Scientist: One arginine on a strand of the target, a bacterial Nudix hydrolase domain-containing protein, is ringed by side chains from a 94-residue helical minibinder.

The target reads: MKLQFSAGGIIYKKARSASSGQDEIFILVSQHSQHHGWVFPKGLIDEKENKEQAALREVKEEVGVDGKIIRALNPVTYWFVMEGEKIRKTVYYFIMEYAGGDIAKHDHEMEKVEWLPIEKVEERLTYKSDKIVWQEAKGLI

The starting binder reads: DAGLTPNQKYFKELRDFPKMILEIIAFYRRQLANMKKDGSAKSNPEALRRTIRDFFNELGSVIVDELADLPQLLRQALEDAKNGGKFDPDDFFQ

Predicted complex (target, then binder):
């Protein structure tokens, strides 16, 4: 069995609706180019970076945005099999406020990047691991 | 794991478990070193405290998950040895 450590971000932004006068919260989600599932951006932590630095780098690379870390979430651990080897993966997610960048500048790892209304996020997410971290995050945003 | 006898599975788990523990230790050593290098170990004591907590939670999680099956595998291996001397030292080093 092999271990992997990754970091990622759940990025939100607020926009005021002209019709209601209330802030609407949008969450950034992405569709992976290889498995086509809807996920939060994440990637492997490099040896020379801490978890926060890795999360910010992966968000910028994969979905084109700059984030401001608001708080850490509890890590999510799961396993999968790749090329006959069992992998145990732990992902460190951070809630981030949108601080700039352009989702059109996402890299090739993601085929689509979208801002979703907060209430649409759970049904869009493909995997249980993303849904688990989303349940913690939505109560804190 | 497909095609392994109970003895082979038991000894594979024993072999891989120390490697996983060492990898967790190595990862968190690097995390703490990087936090010292970038100054966050001093300027953000909550992040430091959280990293130490995450280390022990990861160790505990691996211990629980990987040891959950060992009593059953050991019991099966002892049963095999009792019922025909199926315990072969060469099964150790697969």
């Amino acid at each position: 069995m092999k271990l992997q450590f990754s970091a990622g971000g759940i990025i939100y932004k607020k926009a005021r609706s002209a019709s209601s006068g209330q802030d609407e919260i949008f969450i950034l989600v992405s569709q992976h180019s290889q498995h086509h599932g809807w996920v939060f951006p994440k990637g492997l932590i490099d040896e020379k970076e801490n978890k926060e630095q890795a999360a910010l780098r992966e968000v910028k690379e994969e979905v084109g945005v700059d984030g401001k870390i608001i708080r850490a979430l509890n890590p999510v651990t799961y396993w999968f099999v790749m090329e006959g080897e069992k992998i145990r993966k732990t992902v460190y997610y951070f809630i981030m406020e949108y601080a700039g960048g352009d989702i059109a500048k996402h890299d090739h790892e993601m085929e689509k990047v979208e801002w979703l209304p907060i209430e649409k996020v759970e049904e869009r997410l493909t995997y249980k691991s993303d849904k688990i971290v989303w349940q913690e995050a939505k109560g804190l945003i | 794991d497909a095609g392994l006898t109970p003895n082979q599975k038991y000894f594979k788990e024993l072999r891989d478990f120390p490697k996983m523990i060492l990898e967790i230790i190595a990862f968190y050593r690097r995390q703490l070193a990087n936090m010292k290098k970038d100054g966050s170990a001093k300027s953000n004591p909550e992040a430091l405290r959280r990293t130490i907590r995450d280390f022990f939670n990861e160790l505990g999680s691996v211990i629980v998950d990987e040891l959950a099956d060992l009593p059953q595998l050991l019991r099966q291996a002892l049963e095999d040895a009792k019922n025909g001397g199926k315990f072969d030292p060469d099964d150790f080093f697969q």

Colleague: That is target R88, facing the binder's second helix. Every structure and binding effect here comes from computation, not experiment. Each round is compared with the best design so far, the reference.

Scientist: What does N34S do in the binder's first helix?

Colleague: Predicted binding holds level. Asparagine hydrogen-bonds to the target backbone at E47 and E49, while serine bonds to target N50, perhaps compensating. The pose shifts, and the start remains the reference.

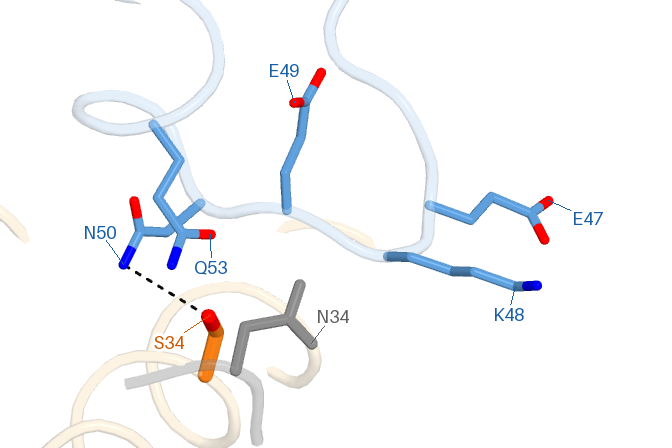
N34S is shown near target E47 to N50, with the old side chain gray, the new one orange and target residues blue. Only one of the repeated predictions is pictured each time, with dashes for its possible hydrogen bonds; some don't hold up in repeat predictions, and the text doesn't count them.

Scientist: And R30N, a turn earlier?

Colleague: It is about as likely to bind, by the model. Arginine rests against target E47 and asparagine bonds to that residue's backbone, apparently an even trade.

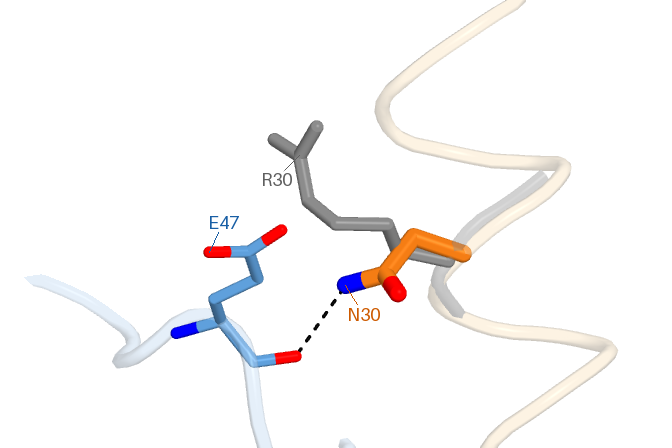
R30N is shown with target E47.

Scientist: What about a hydrophobic substitution, N34I?

Colleague: It ties in silico. Isoleucine's side chain cannot hydrogen-bond, but it lies against target K48, E49 and N50, which may offset the lost backbone bonds.

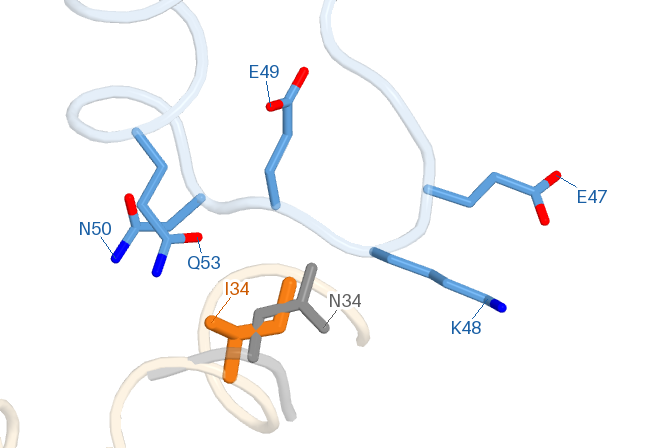
N34I appears beside target E47 to N50.

Scientist: And an acid there, N34D?

Colleague: That is a poorer predicted binder. Aspartate only grazes target E49 and N50, the pose shifts, and binder Q31 and D38 lose hydrogen bonds too. It cannot donate bonds as asparagine does, and its charge probably suits this glutamate-bearing loop badly.

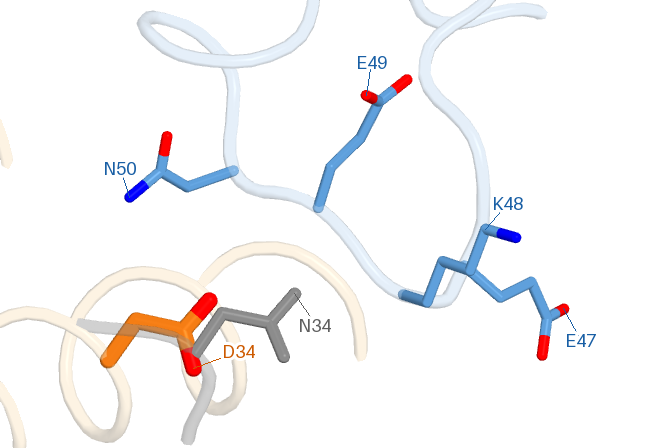
N34D is drawn with target E47 to N50.

Scientist: How does D65E fare, in the second helix?

Colleague: It outperforms the start in silico and becomes the reference. Glutamate keeps the salt bridge to target R88 and, being a carbon longer, also reaches target W79. Binder E58 gains a hydrogen bond to target Y92.

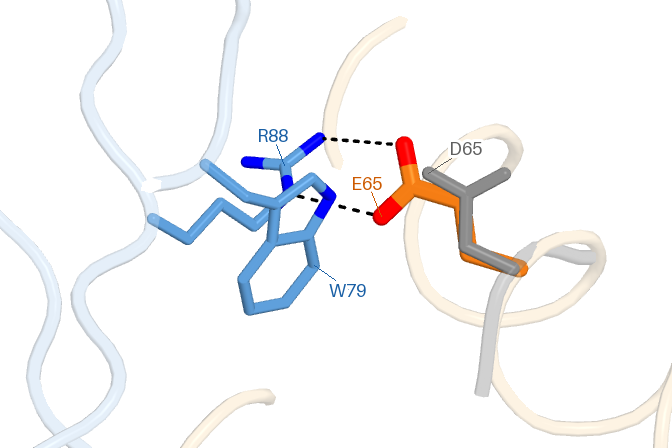
D65E is shown with target W79 and R88.

Scientist: What happens with S61Y, a turn away?

Colleague: The model makes it less likely to bind, so serine stays. Tyrosine trades the hydrogen bond to target R88 for contact with target T77, and binder E58 loses its packing against target T90 and its bond to Y92. The bulky ring may disturb its neighbour.

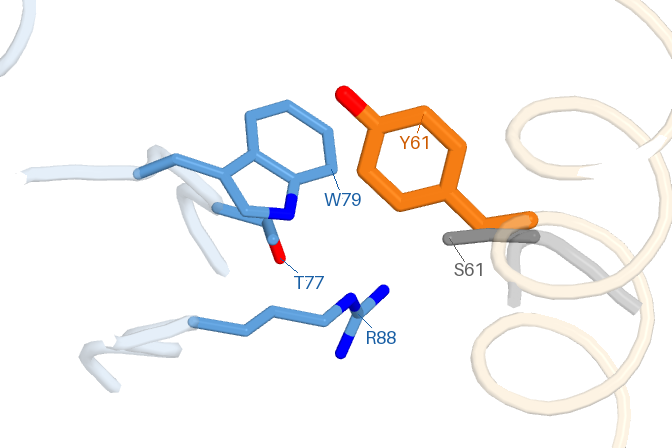
S61Y appears with target T77, W79 and R88.

Scientist: And V62F, next door?

Colleague: Expected binding is about the same, so it is not kept. Phenylalanine retains valine's contact with target R88 and adds target M1, without evident benefit.

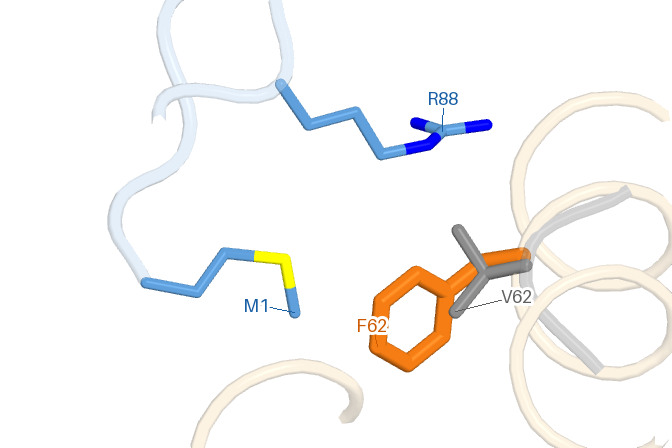
V62F is drawn with target M1 and R88.

Scientist: Suppose V62F comes with M20N, in the first helix?

Colleague: The pair gives a better predicted binder, and both are carried forward. Methionine lay against target M1, L3 and W79; asparagine keeps L3 and hydrogen-bonds to the M1 backbone, as binder D16 now does. F62 again touches target M1 and R88, while binder S61 loses its bond to R88. Since V62F alone changed little, M20N seems responsible, possibly with help from F62.

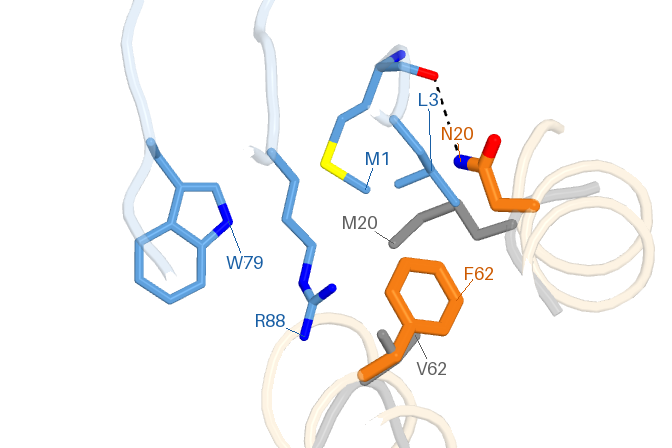
M20N and V62F are shown with target M1, L3, W79 and R88.

Scientist: What of D38Q, late in the first helix?

Colleague: The prediction hardly moves, and aspartate stays. Both side chains hydrogen-bond to target N50 and Q53, so the charge seems dispensable. A salt bridge also appears between binder K12 and target E85.

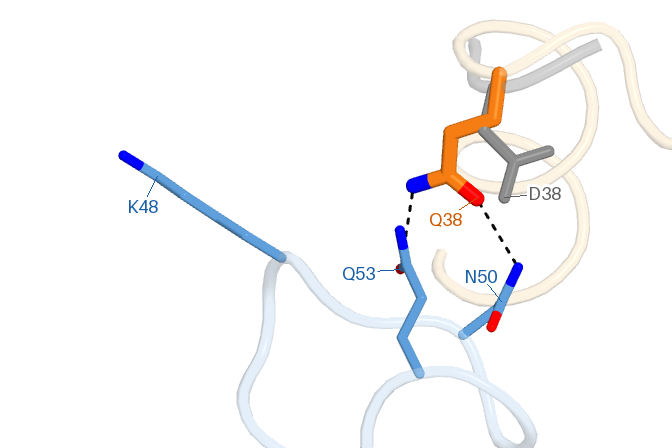
D38Q appears beside target K48, N50 and Q53.

Scientist: And R50W, in the second helix?

Colleague: It matches the reference in silico without replacing it. Arginine touches target A72, and tryptophan spreads onto L73 and N74 as well, but the wider contact brings no clear advantage.

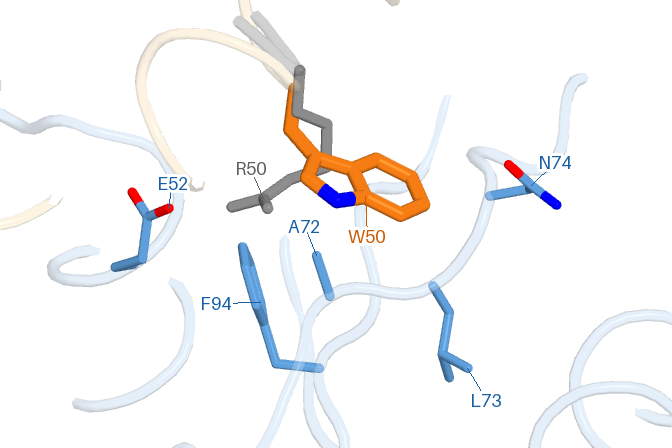
R50W is drawn with target E52, A72, L73, N74 and F94.

Scientist: What does D90A do, in the third helix?

Colleague: This is expected to be a stronger binder and becomes the reference. Neither residue has a steady contact with the target. Elsewhere, binder K12 pairs with target E85, and binder D16 comes near that like charge. The same bridge appeared with D38Q without a gain, so the contacts leave this result unexplained.

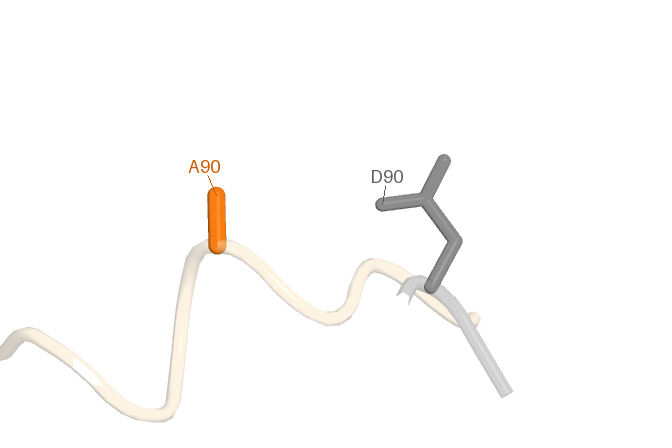
D90A is shown with the old binder laid onto the new pose and no target residue close enough to draw.

Scientist: How about N34K with D54V, one in each of the first two helices?

Colleague: That design is far less likely to bind, by the model. Lysine keeps the backbone bond to target E47 but not E49. Valine gives up aspartate's salt bridge to target K51 and contact with Y92, touching P75 instead. Binder Q31, D38 and T51 also lose hydrogen bonds. Leaving target K51 without its acid is plausibly costly, but this round cannot separate the two substitutions.

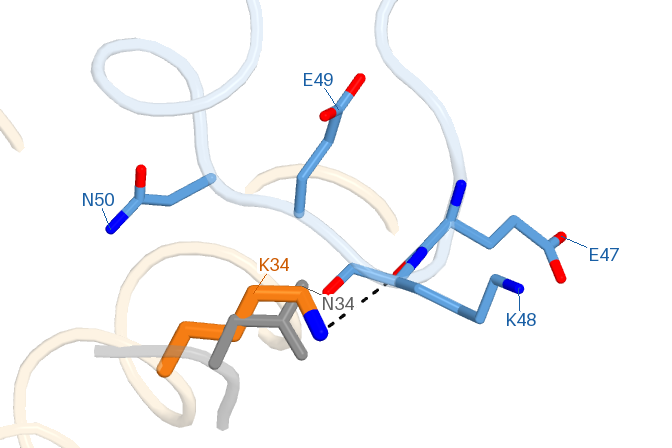
N34K appears with target E47 to N50.

Scientist: And A41L, in a binder loop?

Colleague: Predicted binding is essentially unchanged. Neither side chain steadily meets the target, and alanine stays.

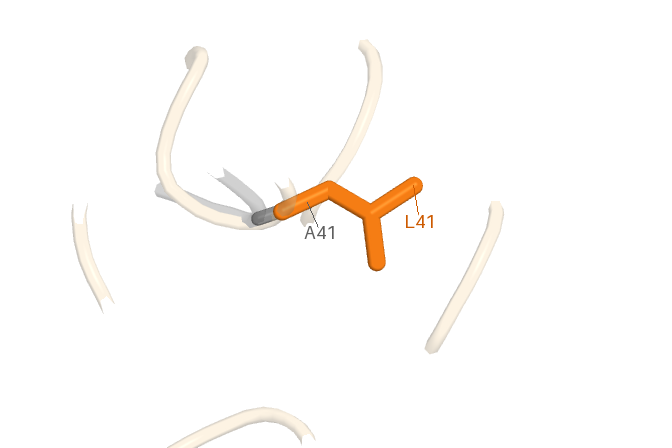
A41L is shown with no target residue close enough to draw.

Scientist: What if K12E reverses a charge in the first helix?

Colleague: It underperforms in silico. The salt bridge to target E85 disappears, glutamate finds no lasting partner, and binder D1 loses its backbone bond to target G84.

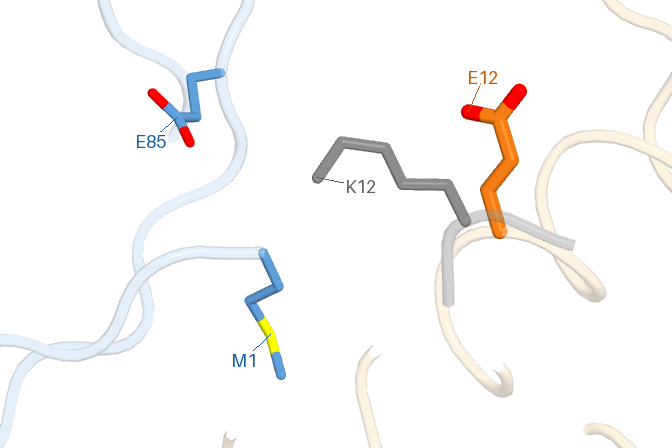
K12E is drawn with target M1 and E85.

Scientist: And the uncharged K12S?

Colleague: It too is expected to be a weaker binder, so lysine stays. Serine also loses the bridge to target E85, suggesting that the missing lysine matters even without added repulsion.

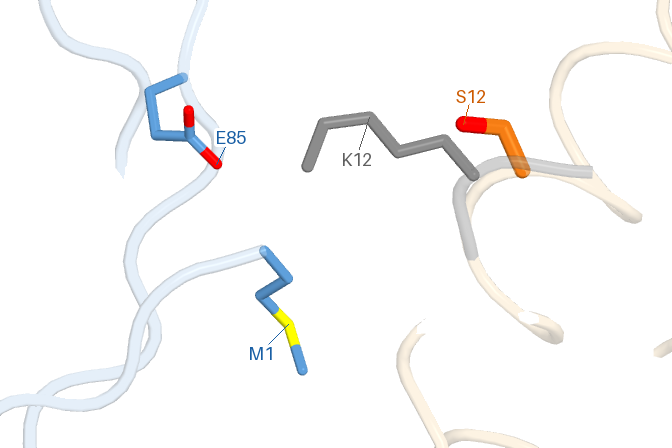
K12S is drawn with target M1 and E85.

Scientist: What does N20M do, restoring methionine while F62 remains?

Colleague: It makes a far poorer predicted binder. Methionine touches target M1 and L3 but loses the backbone hydrogen bond. Binder E13 also loses its salt bridge to target K86, and binder E23 its contact with target L3. This isolates position 20 and supports asparagine's role in the earlier pair.

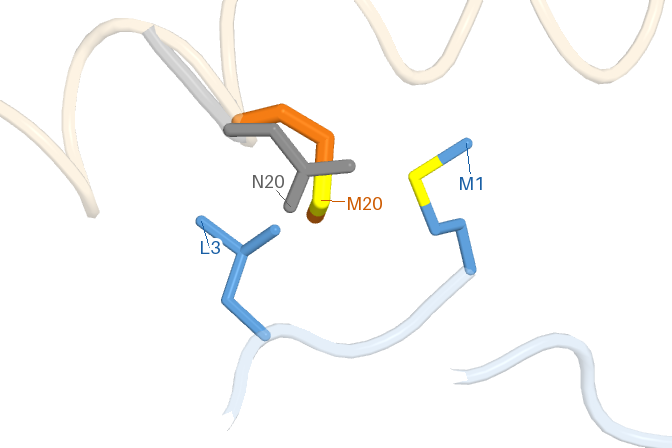
N20M appears with target M1 and L3.

Scientist: And E65N, in the second helix?

Colleague: The model rates it about equal, so glutamate stays. Asparagine keeps contact with target W79, although the bridge to target R88 and the bond from binder E58 to target Y92 both go. Reaching W79, which aspartate did not, may matter more here than charge.

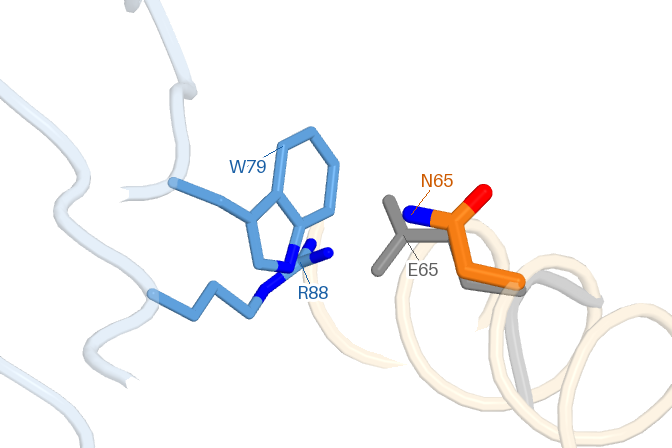
E65N is shown with target W79 and R88.

Scientist: Which design ranks highest overall?

Colleague: The one carrying M20N, V62F, D65E and D90A. It is a far better predicted binder than the start, with a confidently modelled interface.

Its sequence is: DAGLTPNQKYFKELRDFPKNILEIIAFYRRQLANMKKDGSAKSNPEALRRTIRDFFNELGSFIVEELADLPQLLRQALEDAKNGGKFDPADFFQ

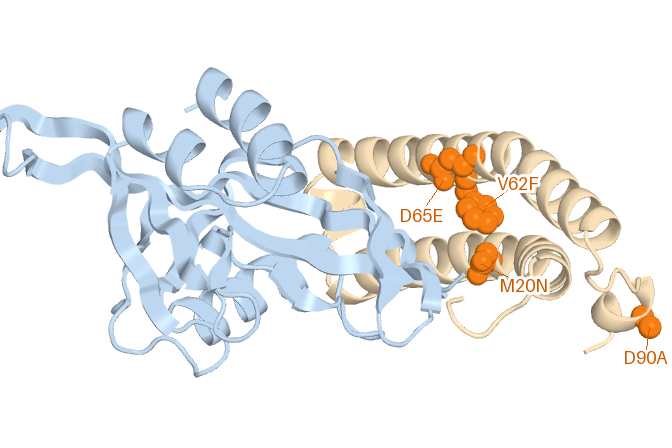
The whole complex shows the target in pale blue and the binder in pale orange, with M20N, V62F, D65E and D90A as orange spheres.

Scientist: So what does this target want from a binder?

Colleague: Along the first helix, the predictions favor asparagine at 20, bonding to the target's M1 backbone, and lysine at 12, facing target E85. Binder F27 sits against target F5, I45 and Y92, though it was never varied. Position 34 accepts asparagine, serine or isoleucine, all uncharged.

Along the second helix, they favor glutamate or asparagine at 65, reaching target W79, and serine over tyrosine at 61. The best design keeps acids at 54 and 58, opposite target K51 and R88, though neither was changed alone. Away from the interface, alanine at 90 is favored for unclear reasons.

The predictions argue against methionine at 20, aspartate at 34, glutamate or serine at 12, and N34K combined with D54V. Larger aromatic side chains at 50 or 62 add contact but, on their own, no clear predicted benefit.